# A nanobody against a Colwellia GGDEF domain-containing protein

The target was a GGDEF domain-containing protein from an unclassified Colwellia.

Target sequence, possibly a single domain of the protein: MSCSLTGALNRIGLRKCFDQLTPTDLQNLSIIFLNIDNYQDLSPNYGQPMADKILQLFVGEINITCRSSDTLVRWNTEEFLLACPDTTLAQAVAVADKIRANIVDSAWPKGIQLSCSTGVAQMHDEDLNHFVARANKALYKAKNTGSNRTAAA

Starting nanobody, numbered sequentially along the chain: QVQLQESGGGVVGPGGSLRLACAFSGRTSAINLVAWFRQTPGEERDFVAAIARKTGSPSYGDFVEGRFTITRDNAKNTVNLQMNFLKPEDTADYYCAAVILDPNFNADEYWGQGTQVTVSS

Computed backbone of the complex, before any changes:
């Protein structure tokens, strides 16, 4: 299942993709949880159509920064999860950092300065819910320590 | 190819400080990120810190809680980890790693040999 606005999978789509991963795919599986910093300010300041446009452009920047084997999931309004098969924790942190740099360096409409925060985890012997929870906790730490940064679990 | 060598490990009392260094050579201009990990016997490697080579943007693991600072010296091809307020649970082998992303974002990962940090009372 995918989001018509962004084209990203939803949570149900992620579950189905995860269930289809082979044991080889699960070796070195990492996820990057992403949150657009201060997204709640976009609609009041620029209108909802601009906020929607920013989401579409944000997804576009992620897609050009990742591999075709990576899967992007819209988690909620301004949060996304990038699933990265065959990607170790160190590699996922490098990708997350590259995504953040590209977002900061991009030219956004109306001169908007956009950034995102990221939380990264590598799969352990755990179920999907615990795996996602570890990345989400790391994301929360990144947001609480100043935003526009990466934390890893 | 990239080669990495850690140094600066040793024995220190609780509350003490150590400064680890990671020296890298080879295709150093291609490195996107340098990271520190630590490992105790029988456990998974824990992420400690990372720094982006281009931006200098640092990231830290949960347990660091402001005690460690990662910095870079691109001219010397080194990355340093300043560790303050060390606790017995910080005892581990510390490894540096370098990540190179190609234009298609496939990643190569290179590791050093490790340096032992022991925090004992």
């Amino acid at each position: 299942m995918s989001c018509s606005l962004t084209g990203a999978l939803n949570r149900i789509g992620l579950r189905k993709c995860f269930d289809q991963l082979t044991p080889t795919d699960l070796q070195n599986l990492s996820i990057i949880f992403l949150n657009i910093d201060n997204y709640q300010d976009l609609s009041p300041n620029y209108g909802q159509p601009m906020a929607d446009k920013i989401l579409q452009l944000f997804v576009g920047e992620i897609n050009i920064t990742c591999r075709s084997s990576d899967t992007l999931v819209r988690w909620n309004t301004e949060e996304f999860l990038l699933a990265c098969p065959d990607t170790t924790l160190a590699q996922a942190v490098a990708v997350a950092d590259k995504i953040r740099a590209n977002i900061v360096d991009s030219a956004w409409p109306k001169g908007i300065q956009l950034s995102c925060s990221t939380g990264v985890a590598q799969m352990h012997d755990e179920d999907l819910n615990h795996f996602v929870a570890r990345a989400n906790k790391a994301l929360y730490k990144a947001k609480n320590t100043g935003s526009n940064r990466t934390a890893a679990a | 190819q990239v080669q990495l060598q850690e140094s600066g490990g040793g024995v220190v009392g609780p509350g003490g400080s150590l400064r680890l260094a990671c020296a890298f050579s080879g295709r150093t201009s291609a490195i996107n990120l340098v990271a520190w990990f630590r490992q105790t016997p029988g456990e998974e490697r824990d992420f400690v810190a990372a720094i982006a080579r281009k931006t200098g943007s640092p990231s830290y693991g949960d347990f660091v809680e402001g005690r460690f600072t990662i910095t870079r010296d691109n001219a010397k091809n080194t990355v340093n980890l300043q560790m303050n307020f060390l606790k017995p649970e910080d005892t581990a082998d510390y490894y540096c790693a370098a990540v190179i992303l190609d234009p298609n974002f496939n990643a190569d990962e290179y590791w050093g040999q490790g340096t032992q940090v022991t925090v004992s009372s």

Nothing here was measured: the structures were computed, and every outcome and statement about binding was inferred from those predictions.

## The CDR2 loop

The first variant, R53M, ranked higher than the starting nanobody. Neither arginine nor methionine at this CDR2 position held a steady contact with the target, although the neighboring binder residue Ala52 now packed against the target's Asp97. Exchanging a charged side chain for a neutral one may have let the loop settle differently, but the contacts offered no direct explanation. R53M became the template, the design on which further substitutions were made and against which they were compared.

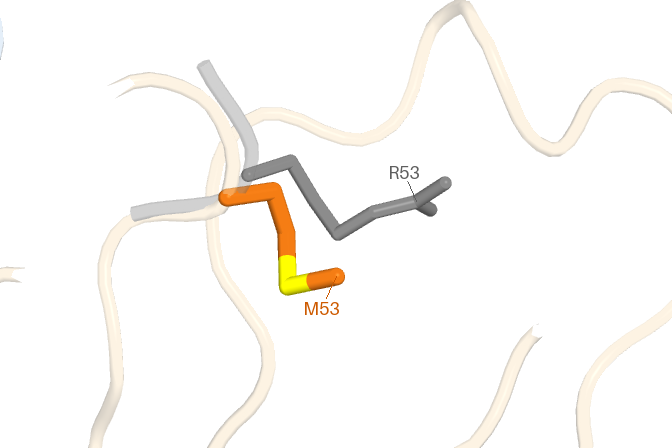
R53M, with no target residue near enough to draw; in the close-ups the old side chain is gray, the new one orange and target residues blue. Dashes in these pictures mark polar contacts in a single prediction; some don't hold up in repeat predictions, and the text doesn't count them.

## The helix around Ala94 and its surroundings

L101Q scored far below the template. The binder's Leu101, in CDR3, had rested on Ala94 and Val95 of a target helix, and with glutamine the complex could no longer be modelled with confidence. Those two target side chains offer no hydrogen-bonding partner to an amide, so the likely cost was a polar group placed on a nonpolar surface.

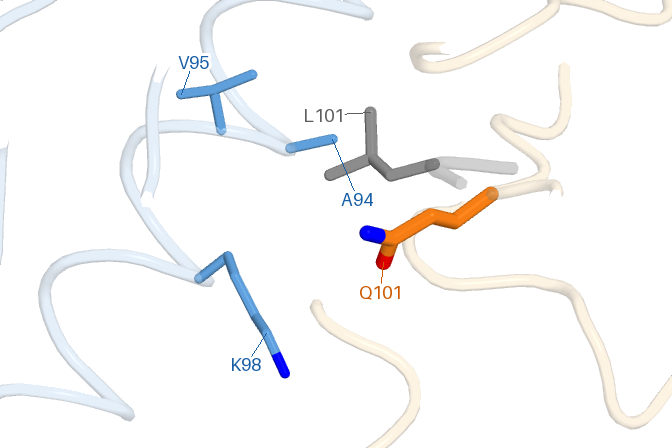
L101Q laid onto the template's pose, with target residues Ala94, Val95 and Lys98.

L33F also ranked far lower. The binder's Leu33, in CDR1, had covered Val93 and Ala94 on the same helix, whereas the phenylalanine variant had no reliable predicted binding mode. Since phenylalanine is also hydrophobic, the result suggested that shape mattered: a larger, flat ring may not have fitted where the branched leucine did.

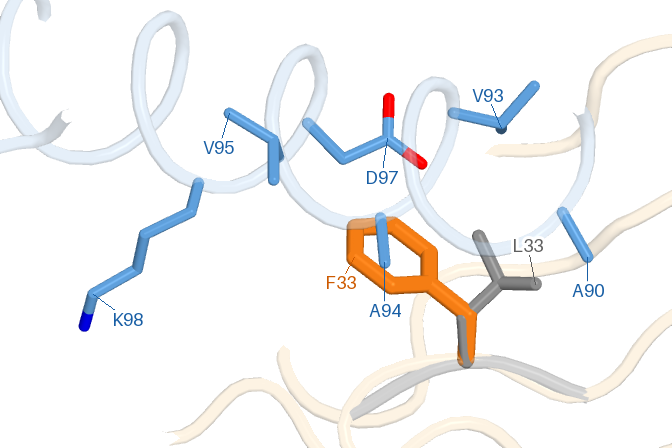
L33F laid onto the template's pose, with target residues including Val93, Ala94 and Asp97.

With L101P, the design fell far below the template, and its position on the target became uncertain. Proline's ring folds back onto the backbone and would be unlikely to reach across Ala94 and Val95 as leucine had. It also removes a backbone NH and restricts the chain, which may have distorted CDR3.

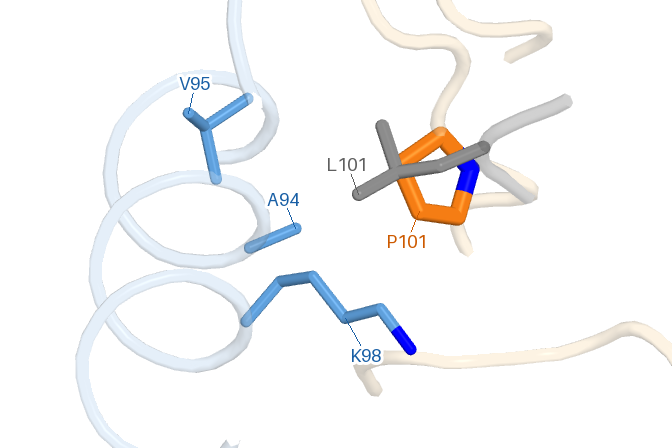
L101P laid onto the template's pose, near the target's Ala94, Val95 and Lys98.

L33G ranked much lower as well. Glycine left no side chain to cover the target's Val93 and Ala94, and no dependable complex emerged. Taken with the phenylalanine result, this pointed to a site that needed filling but had limited room.

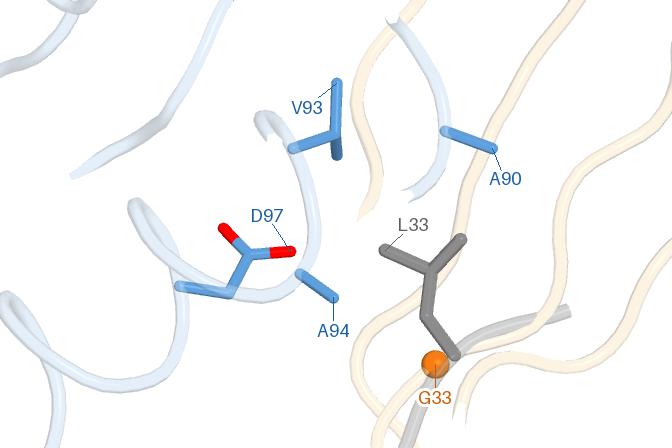
L33G beside the target's Ala90, Val93, Ala94 and Asp97.

The double substitution L33V+L101T scored far below the template. It shortened both leucines that had met at the target's Ala94, and the prediction did not settle on a trustworthy arrangement. Valine and threonine both branch close to the backbone and have less reach than leucine, and threonine adds a hydroxyl. Either could have spoiled the packing, and their effects could not be separated.

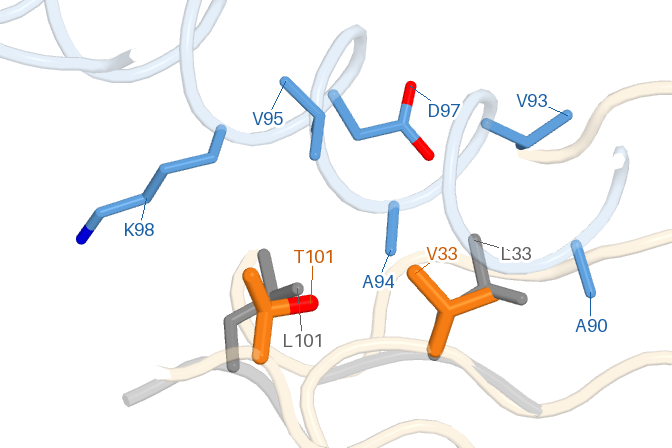
L33V+L101T laid onto the template's pose, with target residues including Val93, Ala94, Val95 and Lys98.

N104S ranked about level with the template and was not carried forward. The binder's Asn104, in CDR3, only grazed the target's loop residue Arg67, and serine did the same. One small polar side chain apparently served as well as another at this rim position.

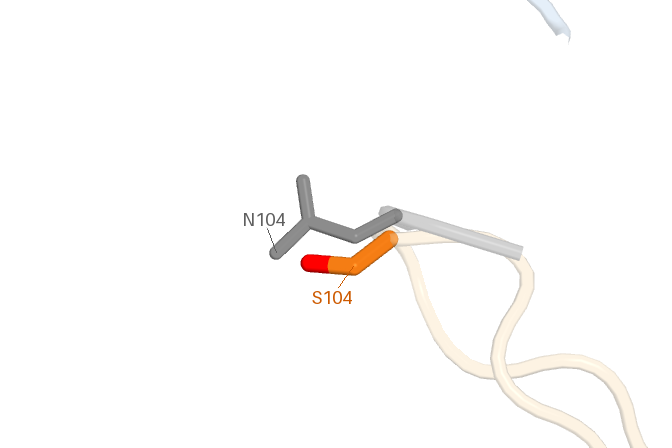
N104S, with no target residue close enough to be shown.

L33G+L101F ranked far lower than the template. Both leucines on the patch formed by the target's Val93, Ala94 and Val95 were replaced, and no convincing pose remained. Because L33G had already caused a large drop alone, this variant said little about phenylalanine at position 101, except that it did not make up for the missing side chain at 33.

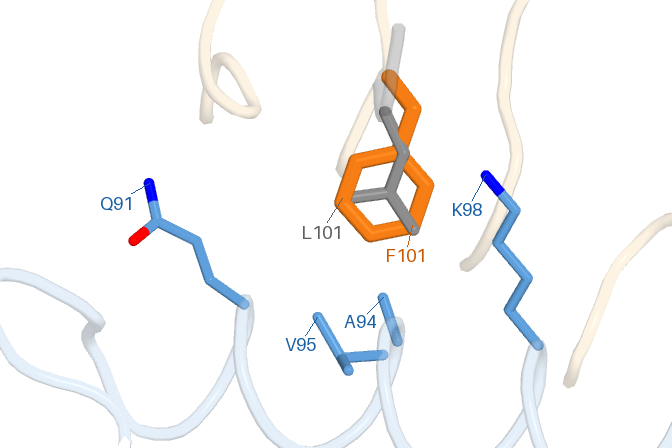
The L101F substitution of the pair, with the target's Gln91, Ala94, Val95 and Lys98.

K54H+V99P likewise scored far below the template, without a well-defined complex. In CDR2, the binder's Lys54 had only brushed the target's Asp105, while Val99 in CDR3 had packed against Ala90, Gln91 and Ala94 of the helix. Proline at the more closely engaged position was the likelier cause, since it could alter both the packing and the path of the loop, but neither substitution was tested alone.

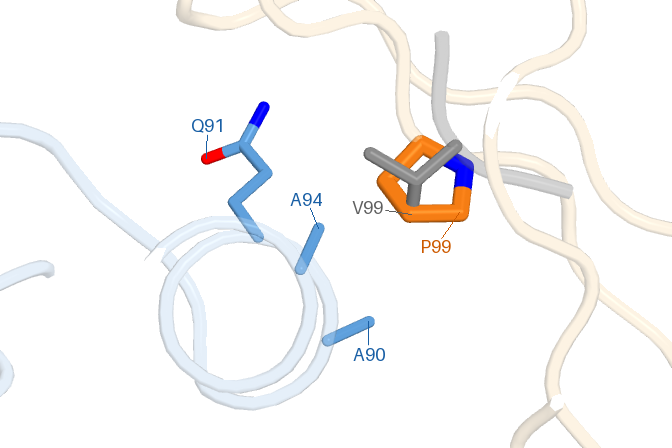
The V99P substitution of the pair, facing the target's Ala90, Gln91 and Ala94.

L33H ranked far lower too, and the nanobody could not be placed with confidence. Histidine brought a flat, polar ring to the spot where leucine had touched the target's Val93 and Ala94, neither of which has a side chain able to satisfy the ring nitrogens. A ring, whether polar or nonpolar, and the absence of a side chain had now all fared poorly here, consistent with a need for leucine's aliphatic shape.

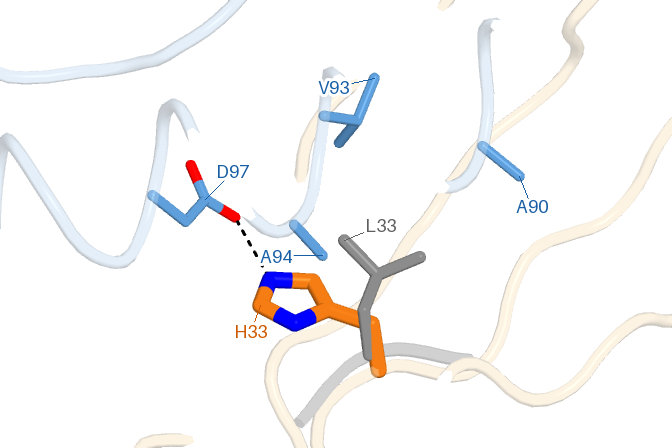
L33H with the target's Ala90, Val93, Ala94 and Asp97.

## The strand at Thr150

S59M scored about the same as the template and was not kept. The binder's Ser59, in CDR2, had formed a hydrogen bond to the backbone of Thr150 in a target strand, and methionine instead packed against Thr150 and the helix residue Val93. Elsewhere, the binder gained backbone hydrogen bonds from Tyr60 to the target's Lys141 and from Ala107 to Gln91, along with packing of Leu101 on Lys98. It lost the contact of Ala52 with the target's Asp97 and the hydrogen bond from Ser57 to Arg100. These gains and losses seemed roughly to cancel.

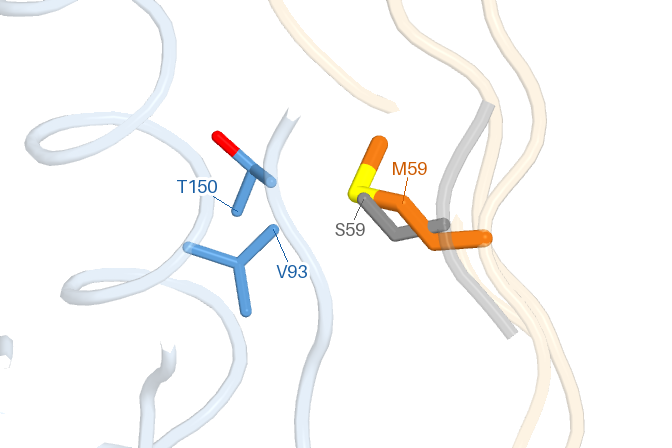
S59M with the target's Val93 and Thr150.

S59I ranked above the template. Isoleucine also gave up serine's hydrogen bond, but it packed against the target's Val93, Thr150 and Ala151, spanning helix and strand. The binder's Ala52 again lost touch with Asp97, while Ser57 this time kept its hydrogen bond to the target's Arg100. Hydrophobicity alone could not account for the gain, given the result with methionine. The compact, branched isoleucine probably filled the space with less disturbance to its neighbors. The template now carried R53M+S59I.

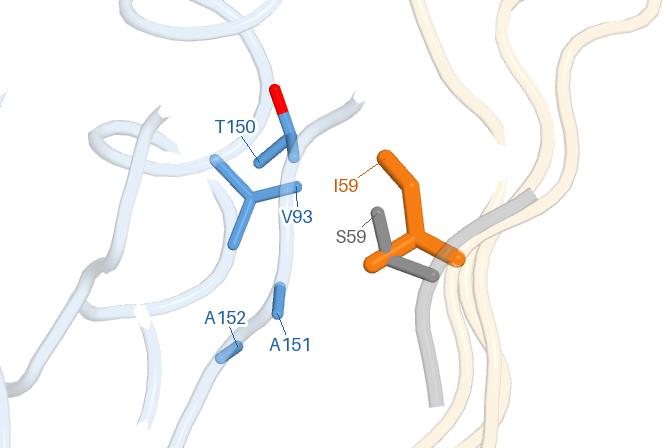
S59I with the target's Val93, Thr150, Ala151 and Ala152.

## CDR3 and the target's loops

N106I+E109A scored far below the new template and yielded no credible pose. Of these two CDR3 residues, Asn106 had made only glancing contact with the target's Arg67, but Glu109 had formed hydrogen bonds with Thr88 and Gln91, where a loop leads into the helix. Alanine's methyl group cannot make such bonds. Their removal was a plausible cause, although the isoleucine may also have contributed.

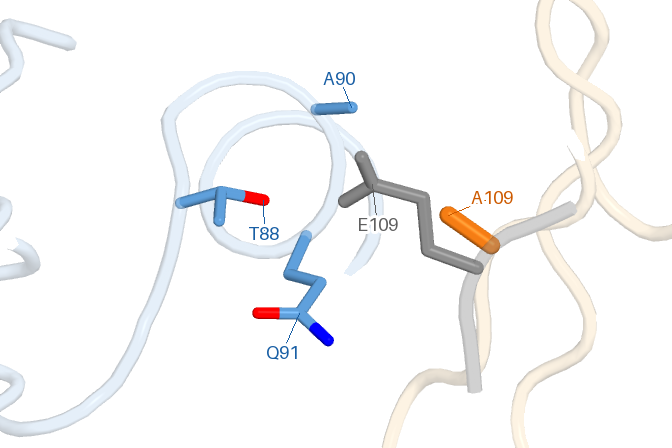
The E109A substitution of the pair, with the target's Thr88, Ala90 and Gln91.

L101P, repeated on this template, again ranked far lower. Without leucine on the target's Ala94 and Val95, the predicted complex was once more unreliable. The added packing at binder position 59 evidently did not compensate.

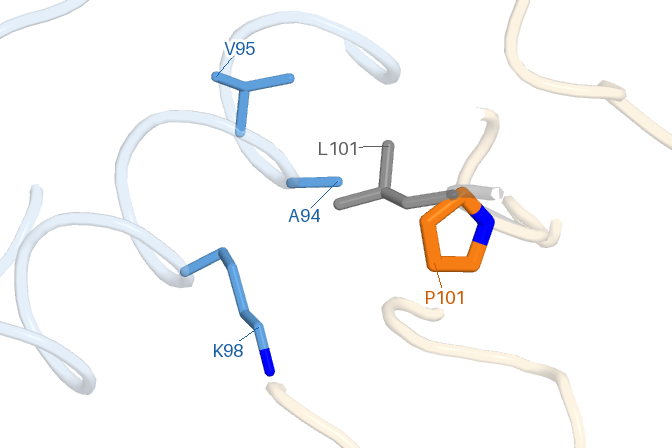
L101P laid onto the current template's pose, with the target's Ala94, Val95 and Lys98.

N104G left the ranking essentially unchanged, and the template kept its asparagine. The faint contact with the target's Arg67 disappeared, and glycine made no steady contact in its place. Together with N104S, this indicated that the side chain at 104 contributed little to predicted binding.

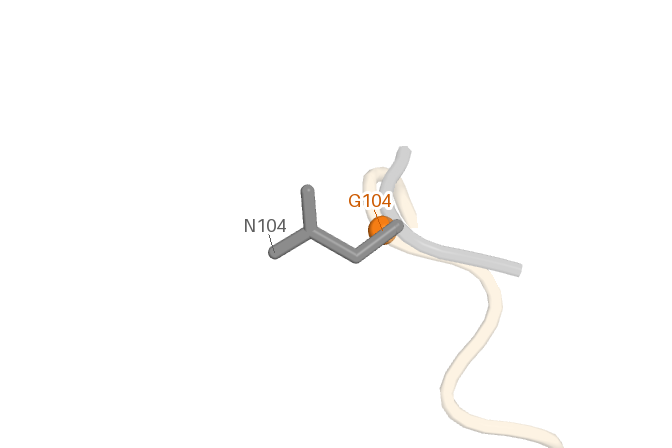
N104G, with no target residue within drawing range.

N32D+N106R ranked higher than the template. Position 32, in CDR1, had no steady contact with the target as either asparagine or aspartate. At 106, where asparagine had merely skimmed the target's Arg67, arginine packed against the loop residue Asp86 and formed a salt bridge with it. Meanwhile, the binder's Phe105 lost its packing on the target's Thr65 and Lys98. A long, positively charged side chain reaching an acidic partner was the most visible explanation for the gain, but an indirect effect of Asp32 could not be excluded. Both substitutions entered the template.

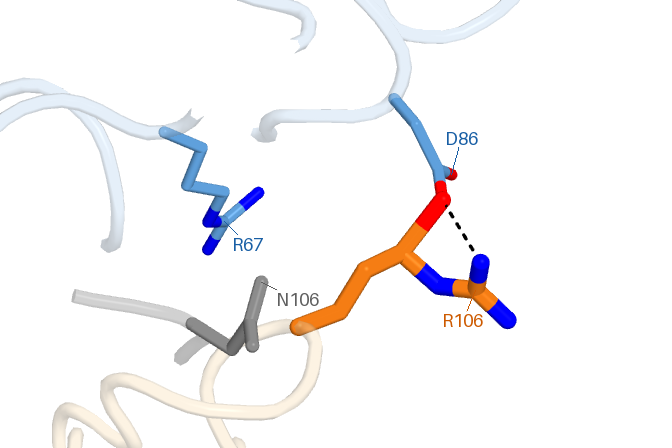
The N106R substitution of the pair, with the target's Arg67 and Asp86.

## The helix at Ala90 and Gln91

V99A scored far below this template. The binder's Val99 had packed against the target's Ala90, Gln91 and Ala94, and alanine reached only Ala90. The binder also lost the packing of Leu101 on the target's Lys98 and the hydrogen bond from Glu109 to Gln91. Trimming two methyl groups thus appeared to loosen the fit of CDR3 well beyond the substituted residue.

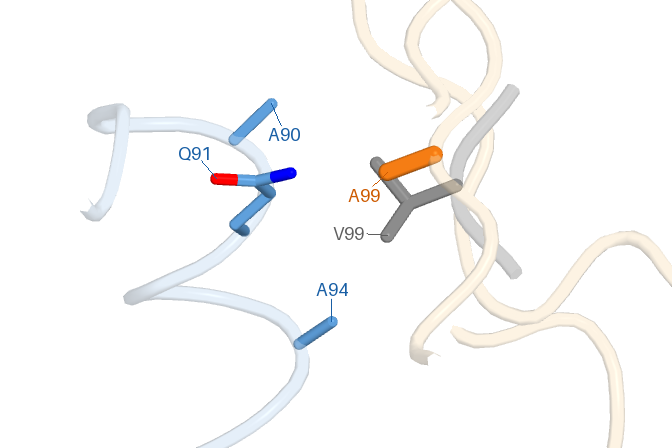
V99A with the target's Ala90, Gln91 and Ala94.

V99Y also ranked much lower than the template. Tyrosine still packed on the target's Ala90 and Gln91 but missed Ala94, and other contacts shifted. The binder's Leu33 gained contact with Ala90, and its Ala52 and Thr55 met the target's Asp97 through packing and a hydrogen bond, respectively. However, the binder's Ile59 left Asp97, which it had touched in the template, Leu101 left Val95, and Arg106 lost its salt bridge with Asp86. The bulky ring probably pushed the nanobody into a less favorable seat. Valine seemed to match a space that alanine underfilled and tyrosine overfilled.

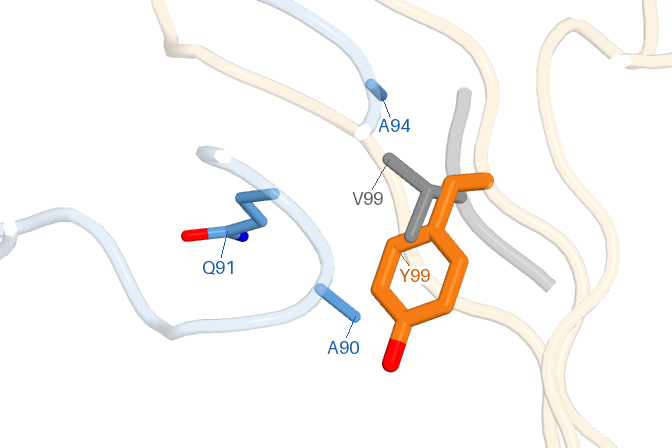
V99Y with the target's Ala90, Gln91 and Ala94.

## The interface as a whole

The best design carried N32D+R53M+S59I+N106R. It ranked far higher than the starting nanobody, and its interface was predicted with confidence.

Final nanobody sequence: QVQLQESGGGVVGPGGSLRLACAFSGRTSAIDLVAWFRQTPGEERDFVAAIAMKTGSPIYGDFVEGRFTITRDNAKNTVNLQMNFLKPEDTADYYCAAVILDPNFRADEYWGQGTQVTVSS

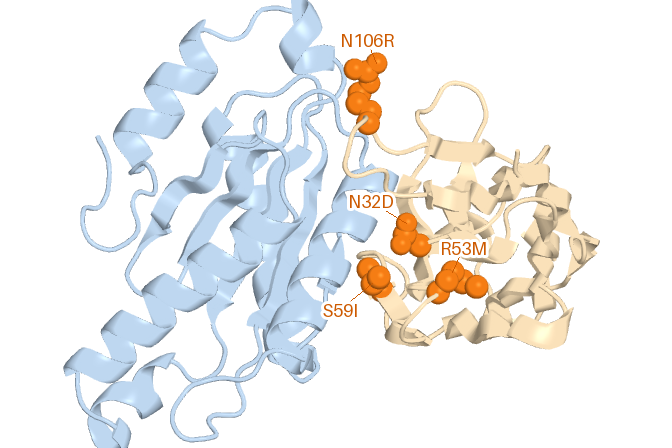
The whole final complex, with the target pale blue, the binder pale orange and the side chains that differ from the start as orange spheres.

Above all, the predictions favored medium-sized aliphatic side chains on the target helix around Ala94: the binder's Leu33 on Val93 and Ala94, Val99 on Ala90, Gln91 and Ala94, and Leu101 on Ala94, Val95 and Lys98. Every variant that altered one of these three ranked far lower. Where the helix met the strand at Thr150 and Ala151, isoleucine at binder position 59 was preferred to serine or methionine. The framework residues Phe37 and Phe47 extended the nonpolar contact to the target's Ala90, Leu89 and Ala152, although their importance was not tested.

Around this core, the predictions favored matched polar partners: the binder's Glu109 with the target's Thr88 and Gln91, and Arg106 with Asp86, though both were changed only alongside another substitution. Hydrogen bonds from the binder's Ser57 to Arg100 and from Gly61 to Lys141, the latter involving backbone, completed the rim. Position 104 tolerated serine or glycine, while Met53 and Asp32 came through without steady target contacts of their own.

The changes to avoid, on this computed evidence, were rings or glycine at 33, a much smaller or bulkier side chain at 99, and glutamine or proline at 101. What the models favored on this target was a close aliphatic fit to the helix, with polar and charged groups placed at its edges.